# Tuning a minibinder against a BON domain-containing protein

The target, a BON domain-containing protein from Planctomycetia: MQTRTLRRESLVNDDAAVSQLVDARAALQSSNIYVLRKLQVDREGSGIVLRGHVESFYHKQLAQELVRAAVEGVEVLNSLQVVYTPKSDYLTGTR

The starting binder, 94 residues long: NKLSEKEIKKEIKKVVKPKEKEAEKILKEEGIKATSSKANFILDFLKELKKGSLEQIEEIIKAALHFAKFQSNPKFLEFLIKIIKIILEILKKQ

Backbone model:
Amino acid sequence: MQTRTLRRESLVNDDAAVSQLVDARAALQSSNIYVLRKLQVDREGSGIVLRGHVESFYHKQLAQELVRAAVEGVEVLNSLQVVYTPKSDYLTGTR
Amino acid sequence: NKLSEKEIKKEIKKVVKPKEKEAEKILKEEGIKATSSKANFILDFLKELKKGSLEQIEEIIKAALHFAKFQSNPKFLEFLIKIIKIILEILKKQ
């Protein structure tokens, strides 16, 4: 009796936590923006943290909003680092 | 009245630094946790404005205007627009 109850509660908690990470990662993987598909999504306490490098402030905010839309009611910590490419390098293909 | 890029960035930083404290005050008054995505947006905006080159500052402003339309809090929207106007006036001095 007691073992079943503990097992059930543990499975529910584990399933919800795994589902949130899967949904967050899927949201980013579905993006047409290559940089967003490569970002790391991890558990951070009861919330989710986004790590990695993005090319602009726009990409930083977009990544956060895609994850927020996919995982309602979960705090999203945005730890993405914005690393700009110099504009003159557009034509050299370093991006 | 023309300023160098270095002088422009210095003026922008002088405007932005007190706005960080003002943003934290507004977050408290509106009952918004500092770890929330709303708080992240405005605080990240100000942080990136301090660090960016003039080209990056223009990108940051355009992005902020794009995502501002998702803000339902009128105090944040008014605060954001006020900052953007000030920064744009400083950029005209280049």

The target's site combines a helical surface, running from Phe57 to Arg68, with strand residues Val76 to Asn78 and loop residues including Glu75, Val82 and Tyr84. The binder meets it with helices 2 and 3. All structures and outcomes here are computed, not measured. Each variant is compared with the working design, the best one so far.

## Ser36→Asn and Phe67→Tyr

The binder's loop residue Ser36 grazes target Glu75, while Phe67, in helix 3, rests against target Tyr58, Gln61, Leu62 and Glu65. Swap in Asn and Tyr, and predicted binding is much weaker. Tyr67 hydrogen-bonds to the Leu62 backbone but no longer nestles against that residue, so its hydroxyl may suit this greasy spot poorly.

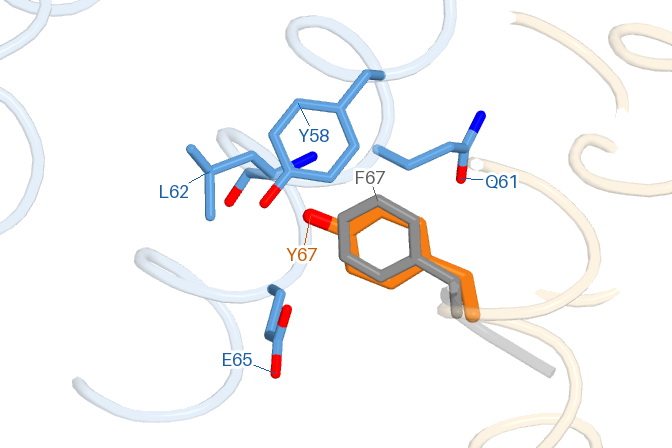
Phe67→Tyr, old side chain gray and new orange, with target Tyr58, Gln61, Leu62 and Glu65 in blue. In every panel, a dashed line is a polar contact in that particular model; the discussion ignores those that don't recur across predictions.

## Ser37→Thr and Gly52→Ala

Ser37, in helix 2, touches and hydrogen-bonds to target Gln64 and Arg68; loop residue Gly52 makes no lasting contact. Predicted binding improves, and this becomes the working design. Thr37 still leans on Gln64 and Arg68, but its hydrogen bonds move to target Glu75 and the Val76 backbone. Threonine's methyl group may orient the hydroxyl, though Ala52 could also help.

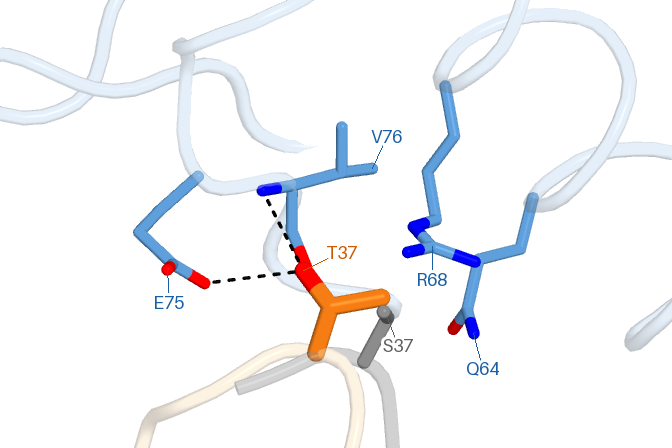
Ser37→Thr with target Gln64, Arg68, Glu75 and Val76.

## Asp44→Asn, Ala64→Thr and His66→Phe

Asp44, in helix 2, forms a salt bridge with target Lys60. In helix 3, Ala64 brushes target Phe57 and His66 meets target Tyr58. This variant should bind less avidly. Neutral Asn44 still touches Lys60, but the salt bridge passes to binder Glu48, perhaps an inadequate replacement.

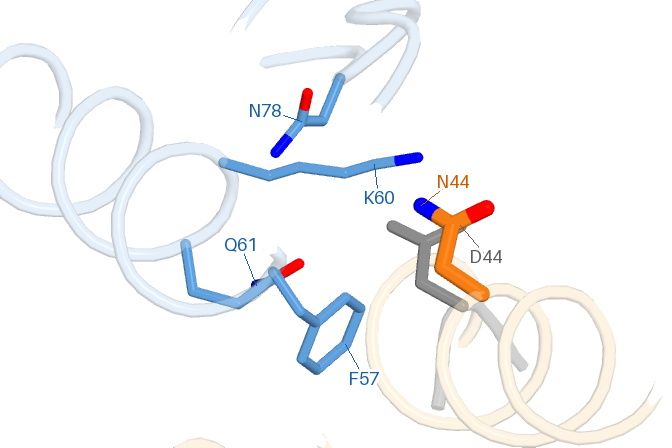
Asp44→Asn with target Phe57, Lys60, Gln61 and Asn78.

## Gln56→Asn, Leu65→Glu and Leu77→Lys

Gln56, in helix 3, lies against target Tyr84; neither binder leucine engages the target. The predicted verdict is sharply reduced binding. Asn56 still reaches Tyr84, but binder Thr37 loses a hydrogen bond to target Glu75 and binder Phe67 leaves target Tyr58. A charge at binder position 65 might unsettle helix 3.

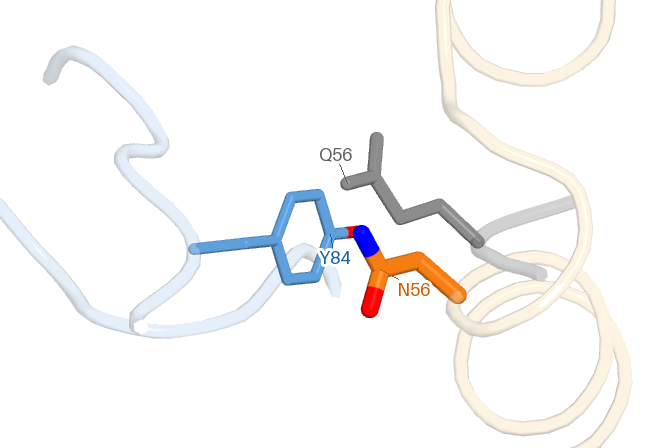
Gln56→Asn with target Tyr84.

## Thr37→Tyr and Gln56→Ile

Thr37 hydrogen-bonds to target Glu75 and Val76, and Gln56 touches target Tyr84. With both replaced, the binder is predicted to be far weaker. Tyr37 engages only target Arg68, and binder Glu59 loses its hold on target Ser56 and Phe57. The ring is probably too large for threonine's niche.

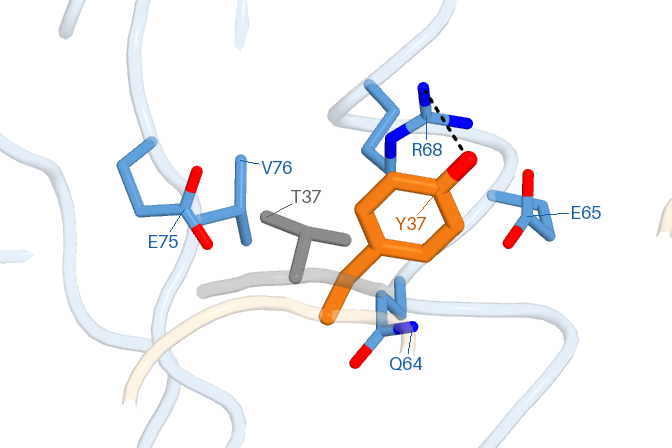
Thr37→Tyr with target Gln64, Glu65, Arg68, Glu75 and Val76.

## Phe41→Tyr, Asp44→Ser and Gln56→Val

Phe41, in helix 2, sits against target Phe57 and Gln61; Asp44 pairs with target Lys60, and Gln56 meets target Tyr84. Modelled binding deteriorates badly. The binder cannot be placed reliably, so the cause is unclear, although serine cannot supply aspartate's charge.

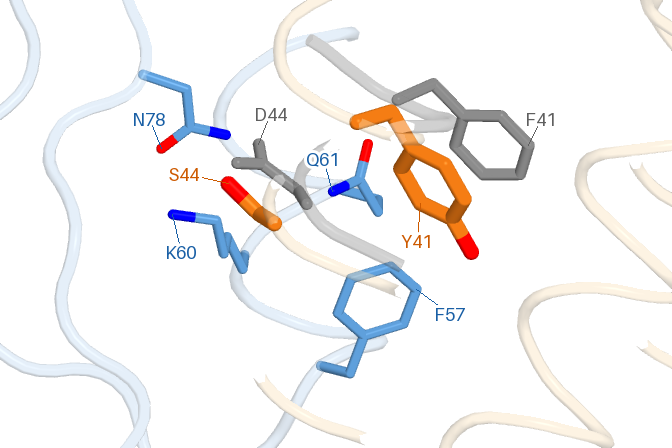
Phe41→Tyr and Asp44→Ser laid onto the earlier pose, with target Phe57, Lys60, Gln61 and Asn78.

## Ile8→Val, Ala64→Thr and Leu77→Lys

Ile8 in helix 1 and Leu77 in helix 4 have no regular target partner, and Ala64 only skims target Phe57. This variant should bind more avidly, and it becomes the working design. Target Phe57 now touches binder Asp44 instead of Phe45, but the contacts do not explain the gain. Thr64 and Lys77 each appeared earlier in a variant that fared worse, a reminder that outcomes belong to whole combinations.

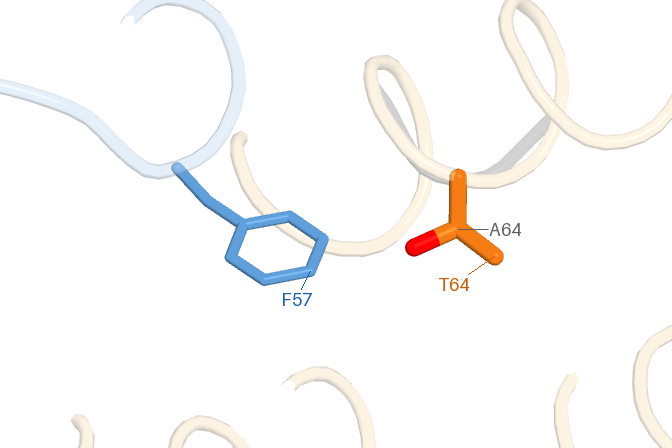
Ala64→Thr with target Phe57.

## Thr37→Ser and Thr64→Gly

Thr37 bonds to target Glu75 and Val76, while Thr64 lightly touches target Phe57. The computed verdict is greatly reduced binding, with no dependable pose. Serine was compatible with a pose in the starting design, so suspicion falls partly on glycine, which tends to destabilize helices.

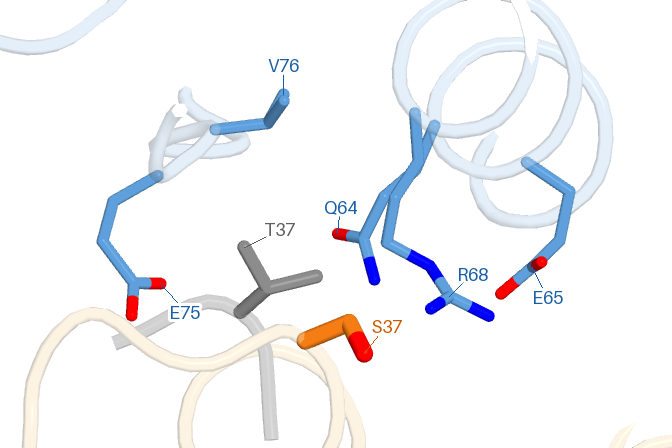
Thr37→Ser laid onto the earlier pose, with target Gln64, Glu65, Arg68, Glu75 and Val76.

## Ala34→Pro, Asp44→Asn and Gln71→Tyr

Loop residues Ala34 and Gln71 have no steady partners; Asp44 touches target Phe57 and pairs with target Lys60. These substitutions give a weaker predicted binder. Tyr71 hydrogen-bonds to target Gln64 and Glu65, and Asn44 to the target's Asn78 backbone. These additions apparently cannot offset losing the Asp44 salt bridge and the contacts of binder residues 41 and 44 with Phe57.

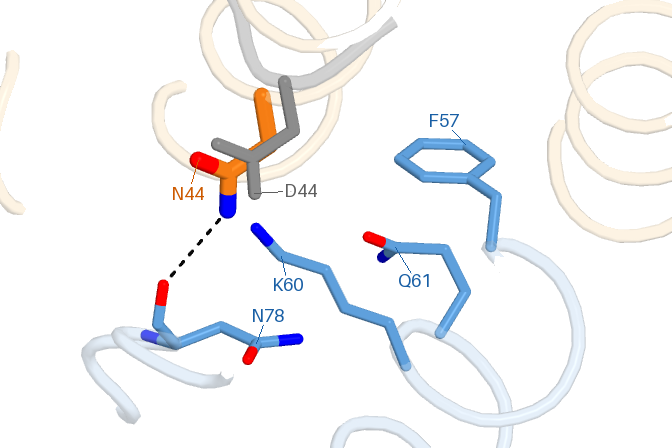
Asp44→Asn with target Phe57, Lys60, Gln61 and Asn78.

## Asp44→Asn, His66→Phe and Leu88→Lys

Asp44 contacts target Phe57 and Lys60, His66 meets target Tyr58, and Leu88, in helix 4, is off the interface. Predicted binding declines. Phe66 keeps the Tyr58 contact, while Asn44 loses Phe57 and the salt bridge. Binder Glu48 again pairs with Lys60, seemingly without making up the difference.

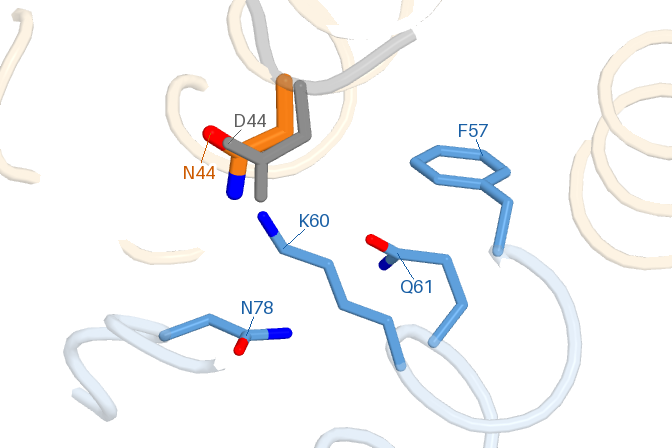
Asp44→Asn with target Phe57, Lys60, Gln61 and Asn78.

## Lys38→Leu, Asp44→Asn and Glu78→Lys

Of these binder residues, only Asp44 consistently touches the target, at Phe57 and Lys60. The variant is expected to bind less avidly. Asn44 and binder Asn40 hydrogen-bond to the target's Asn78 backbone, but binder Phe41 leaves Phe57. The missing charge at 44 is again the likely cost.

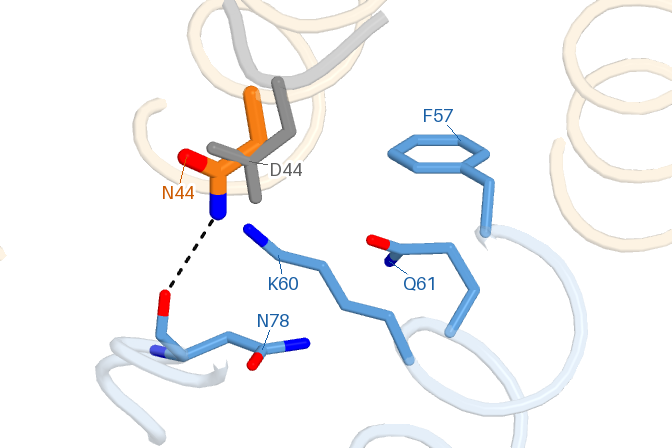
Asp44→Asn with target Phe57, Lys60, Gln61 and Asn78.

## Thr37→Met, Glu48→Leu and Ile60→Leu

Thr37 bonds to target Glu75 and Val76. Glu48, in helix 2, lies against target Phe57 and Val82, and Ile60, in helix 3, against Phe57. The predicted verdict is much poorer binding. Both leucines keep those partners, and Met37 touches target Gln64, Arg68 and Val76 without hydrogen bonding. Greasy contact seems a poor substitute for the hydroxyl.

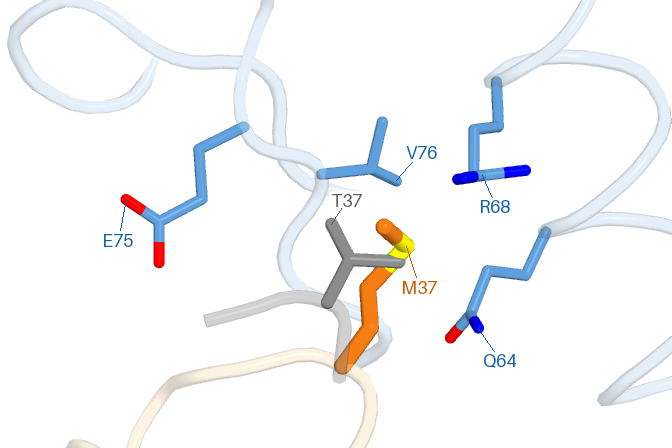
Thr37→Met with target Gln64, Arg68, Glu75 and Val76.

## Ser36→Leu, Phe41→Thr and Ala63→His

Ser36 grazes target Glu75, Phe41 covers target Phe57 and Gln61, and Ala63, in helix 3, tucks against target Phe57 and Tyr58. The binder ends up far weaker in the prediction, and its pose changes. Thr41 keeps only Gln61, while His63 meets target Ile33, Tyr58 and Thr94. Removing one ring and crowding in another plausibly spoils the fit around Phe57.

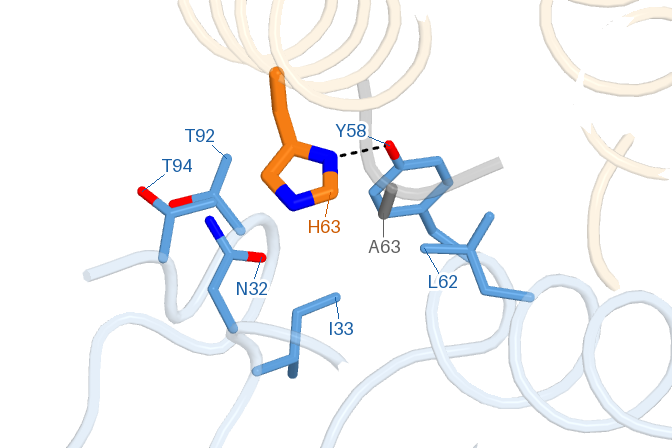
Ala63→His, with the old binder laid onto the new pose, among target Asn32, Ile33, Tyr58, Leu62, Thr92 and Thr94.

## Glu48→Gly, Gln56→Leu and Ile60→Asn

Glu48 and Ile60 both flank target Phe57; Glu48 also reaches target Val82, and Gln56 target Tyr84. Computed binding falls steeply, and no trustworthy pose emerges. Glycine and asparagine probably strip away nonpolar surface that the Phe57 ring needs.

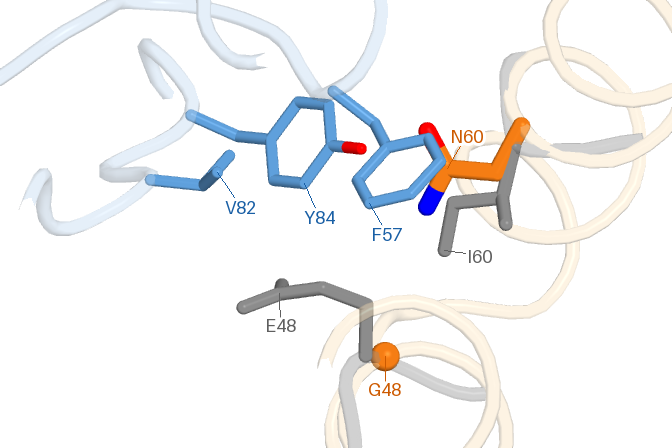
Ile60→Asn and Glu48→Gly laid onto the earlier pose, with target Phe57, Val82 and Tyr84.

## Glu59→Ile, Ala63→Tyr and His66→Met

Glu59, in helix 3, hydrogen-bonds to target Tyr84 and the backbone of target Phe57 and Tyr58. Ala63 and His66 both adjoin Tyr58. This variant should bind far less avidly, and its placement is uncertain. Isoleucine's side chain cannot accept hydrogen bonds, and tyrosine may overfill alanine's space.

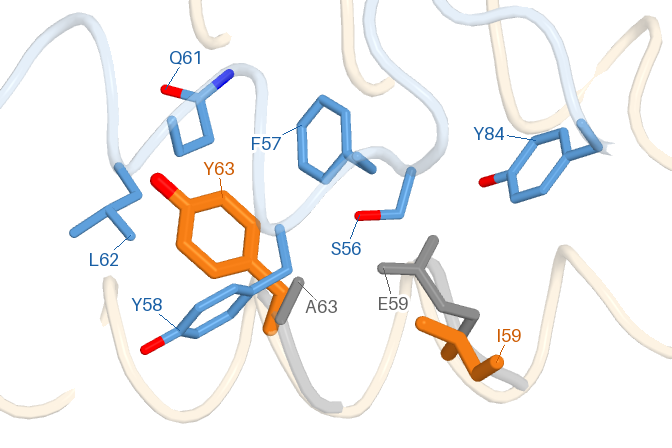
Glu59→Ile and Ala63→Tyr laid onto the earlier pose, with target Ser56, Phe57, Tyr58, Gln61, Leu62 and Tyr84.

## Asp44→Asn and Gln71→Tyr

Asp44 contacts target Phe57 and Lys60, whereas Gln71 holds nothing steadily. The predicted verdict is reduced binding, here without Ala34→Pro. Tyr71 reaches target Gln64, Glu65 and Arg68, but the salt bridge and binder Phe41's contact with Phe57 disappear. Asn44 accompanies a predicted loss in every combination tried, which implicates it, though it is never tested alone.

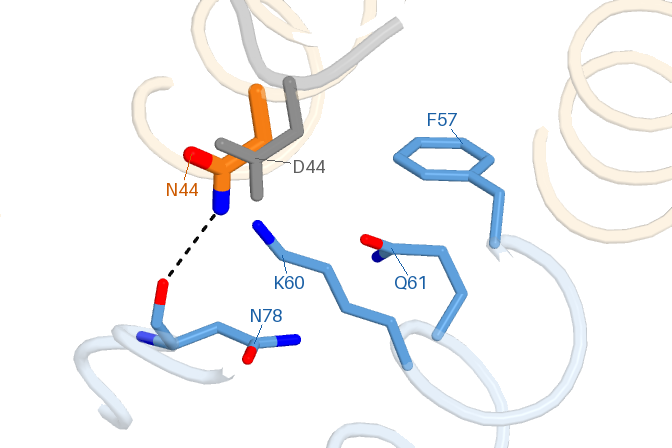
Asp44→Asn with target Phe57, Lys60, Gln61 and Asn78.

## Thr37→Trp, Asp44→Ile and Glu48→Tyr

Along helix 2, Thr37 bonds to target Glu75 and Val76, Asp44 pairs with target Lys60, and Glu48 touches target Phe57 and Val82. Replace all three and predicted binding is drastically weaker, with no credible pose. Bulk at 37 and the loss of both acids near Lys60 are plausible causes.

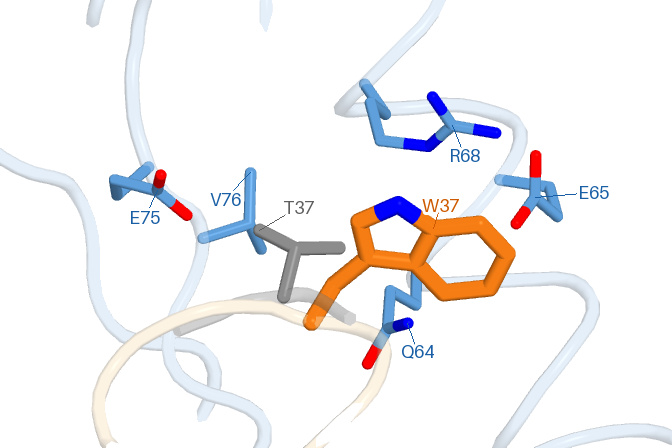
Thr37→Trp laid onto the earlier pose, with target Gln64, Glu65, Arg68, Glu75 and Val76.

## What the predictions favor

The best design carries Ile8→Val, Ser37→Thr, Gly52→Ala, Ala64→Thr and Leu77→Lys. It is predicted to bind better than the start, through a confidently modelled interface.

Its sequence: NKLSEKEVKKEIKKVVKPKEKEAEKILKEEGIKATSTKANFILDFLKELKKASLEQIEEIIKATLHFAKFQSNPKFKEFLIKIIKIILEILKKQ

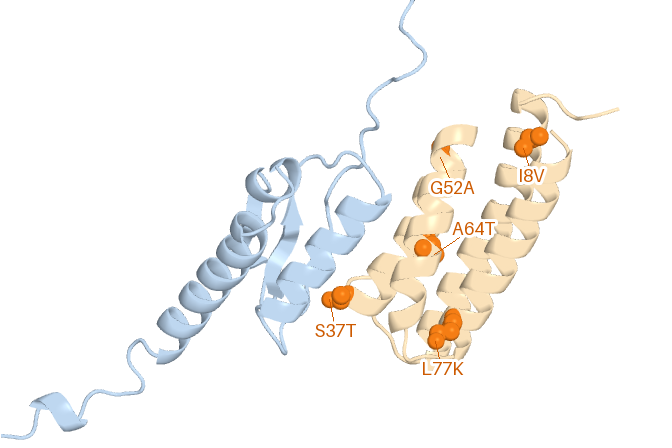
The final complex, target pale blue and binder pale orange, with side chains that differ from the start as orange spheres.

The predictions favor a close, largely nonpolar fit around target Phe57 and Tyr58: phenylalanine at binder positions 41 and 67, isoleucine at 60 and a small residue at 63, with Glu48 and His66 alongside. Around this they favor polar anchors: threonine at 37 for target Glu75 and Val76, aspartate at 44 for target Lys60, and glutamate at 59 for target Tyr84 and the backbone of Phe57 and Tyr58. Binder Asn40 also bonds to the Val76 backbone, and every variant replacing binder Gln56, beside Tyr84, fares far worse.

Since substitutions always come in groups, these preferences are inferences. They argue against bulk at binder positions 37 and 63, glycine within the contact helices, hydroxyls on the interface phenylalanines, and trading the charge at 44 for extra hydrogen bonds.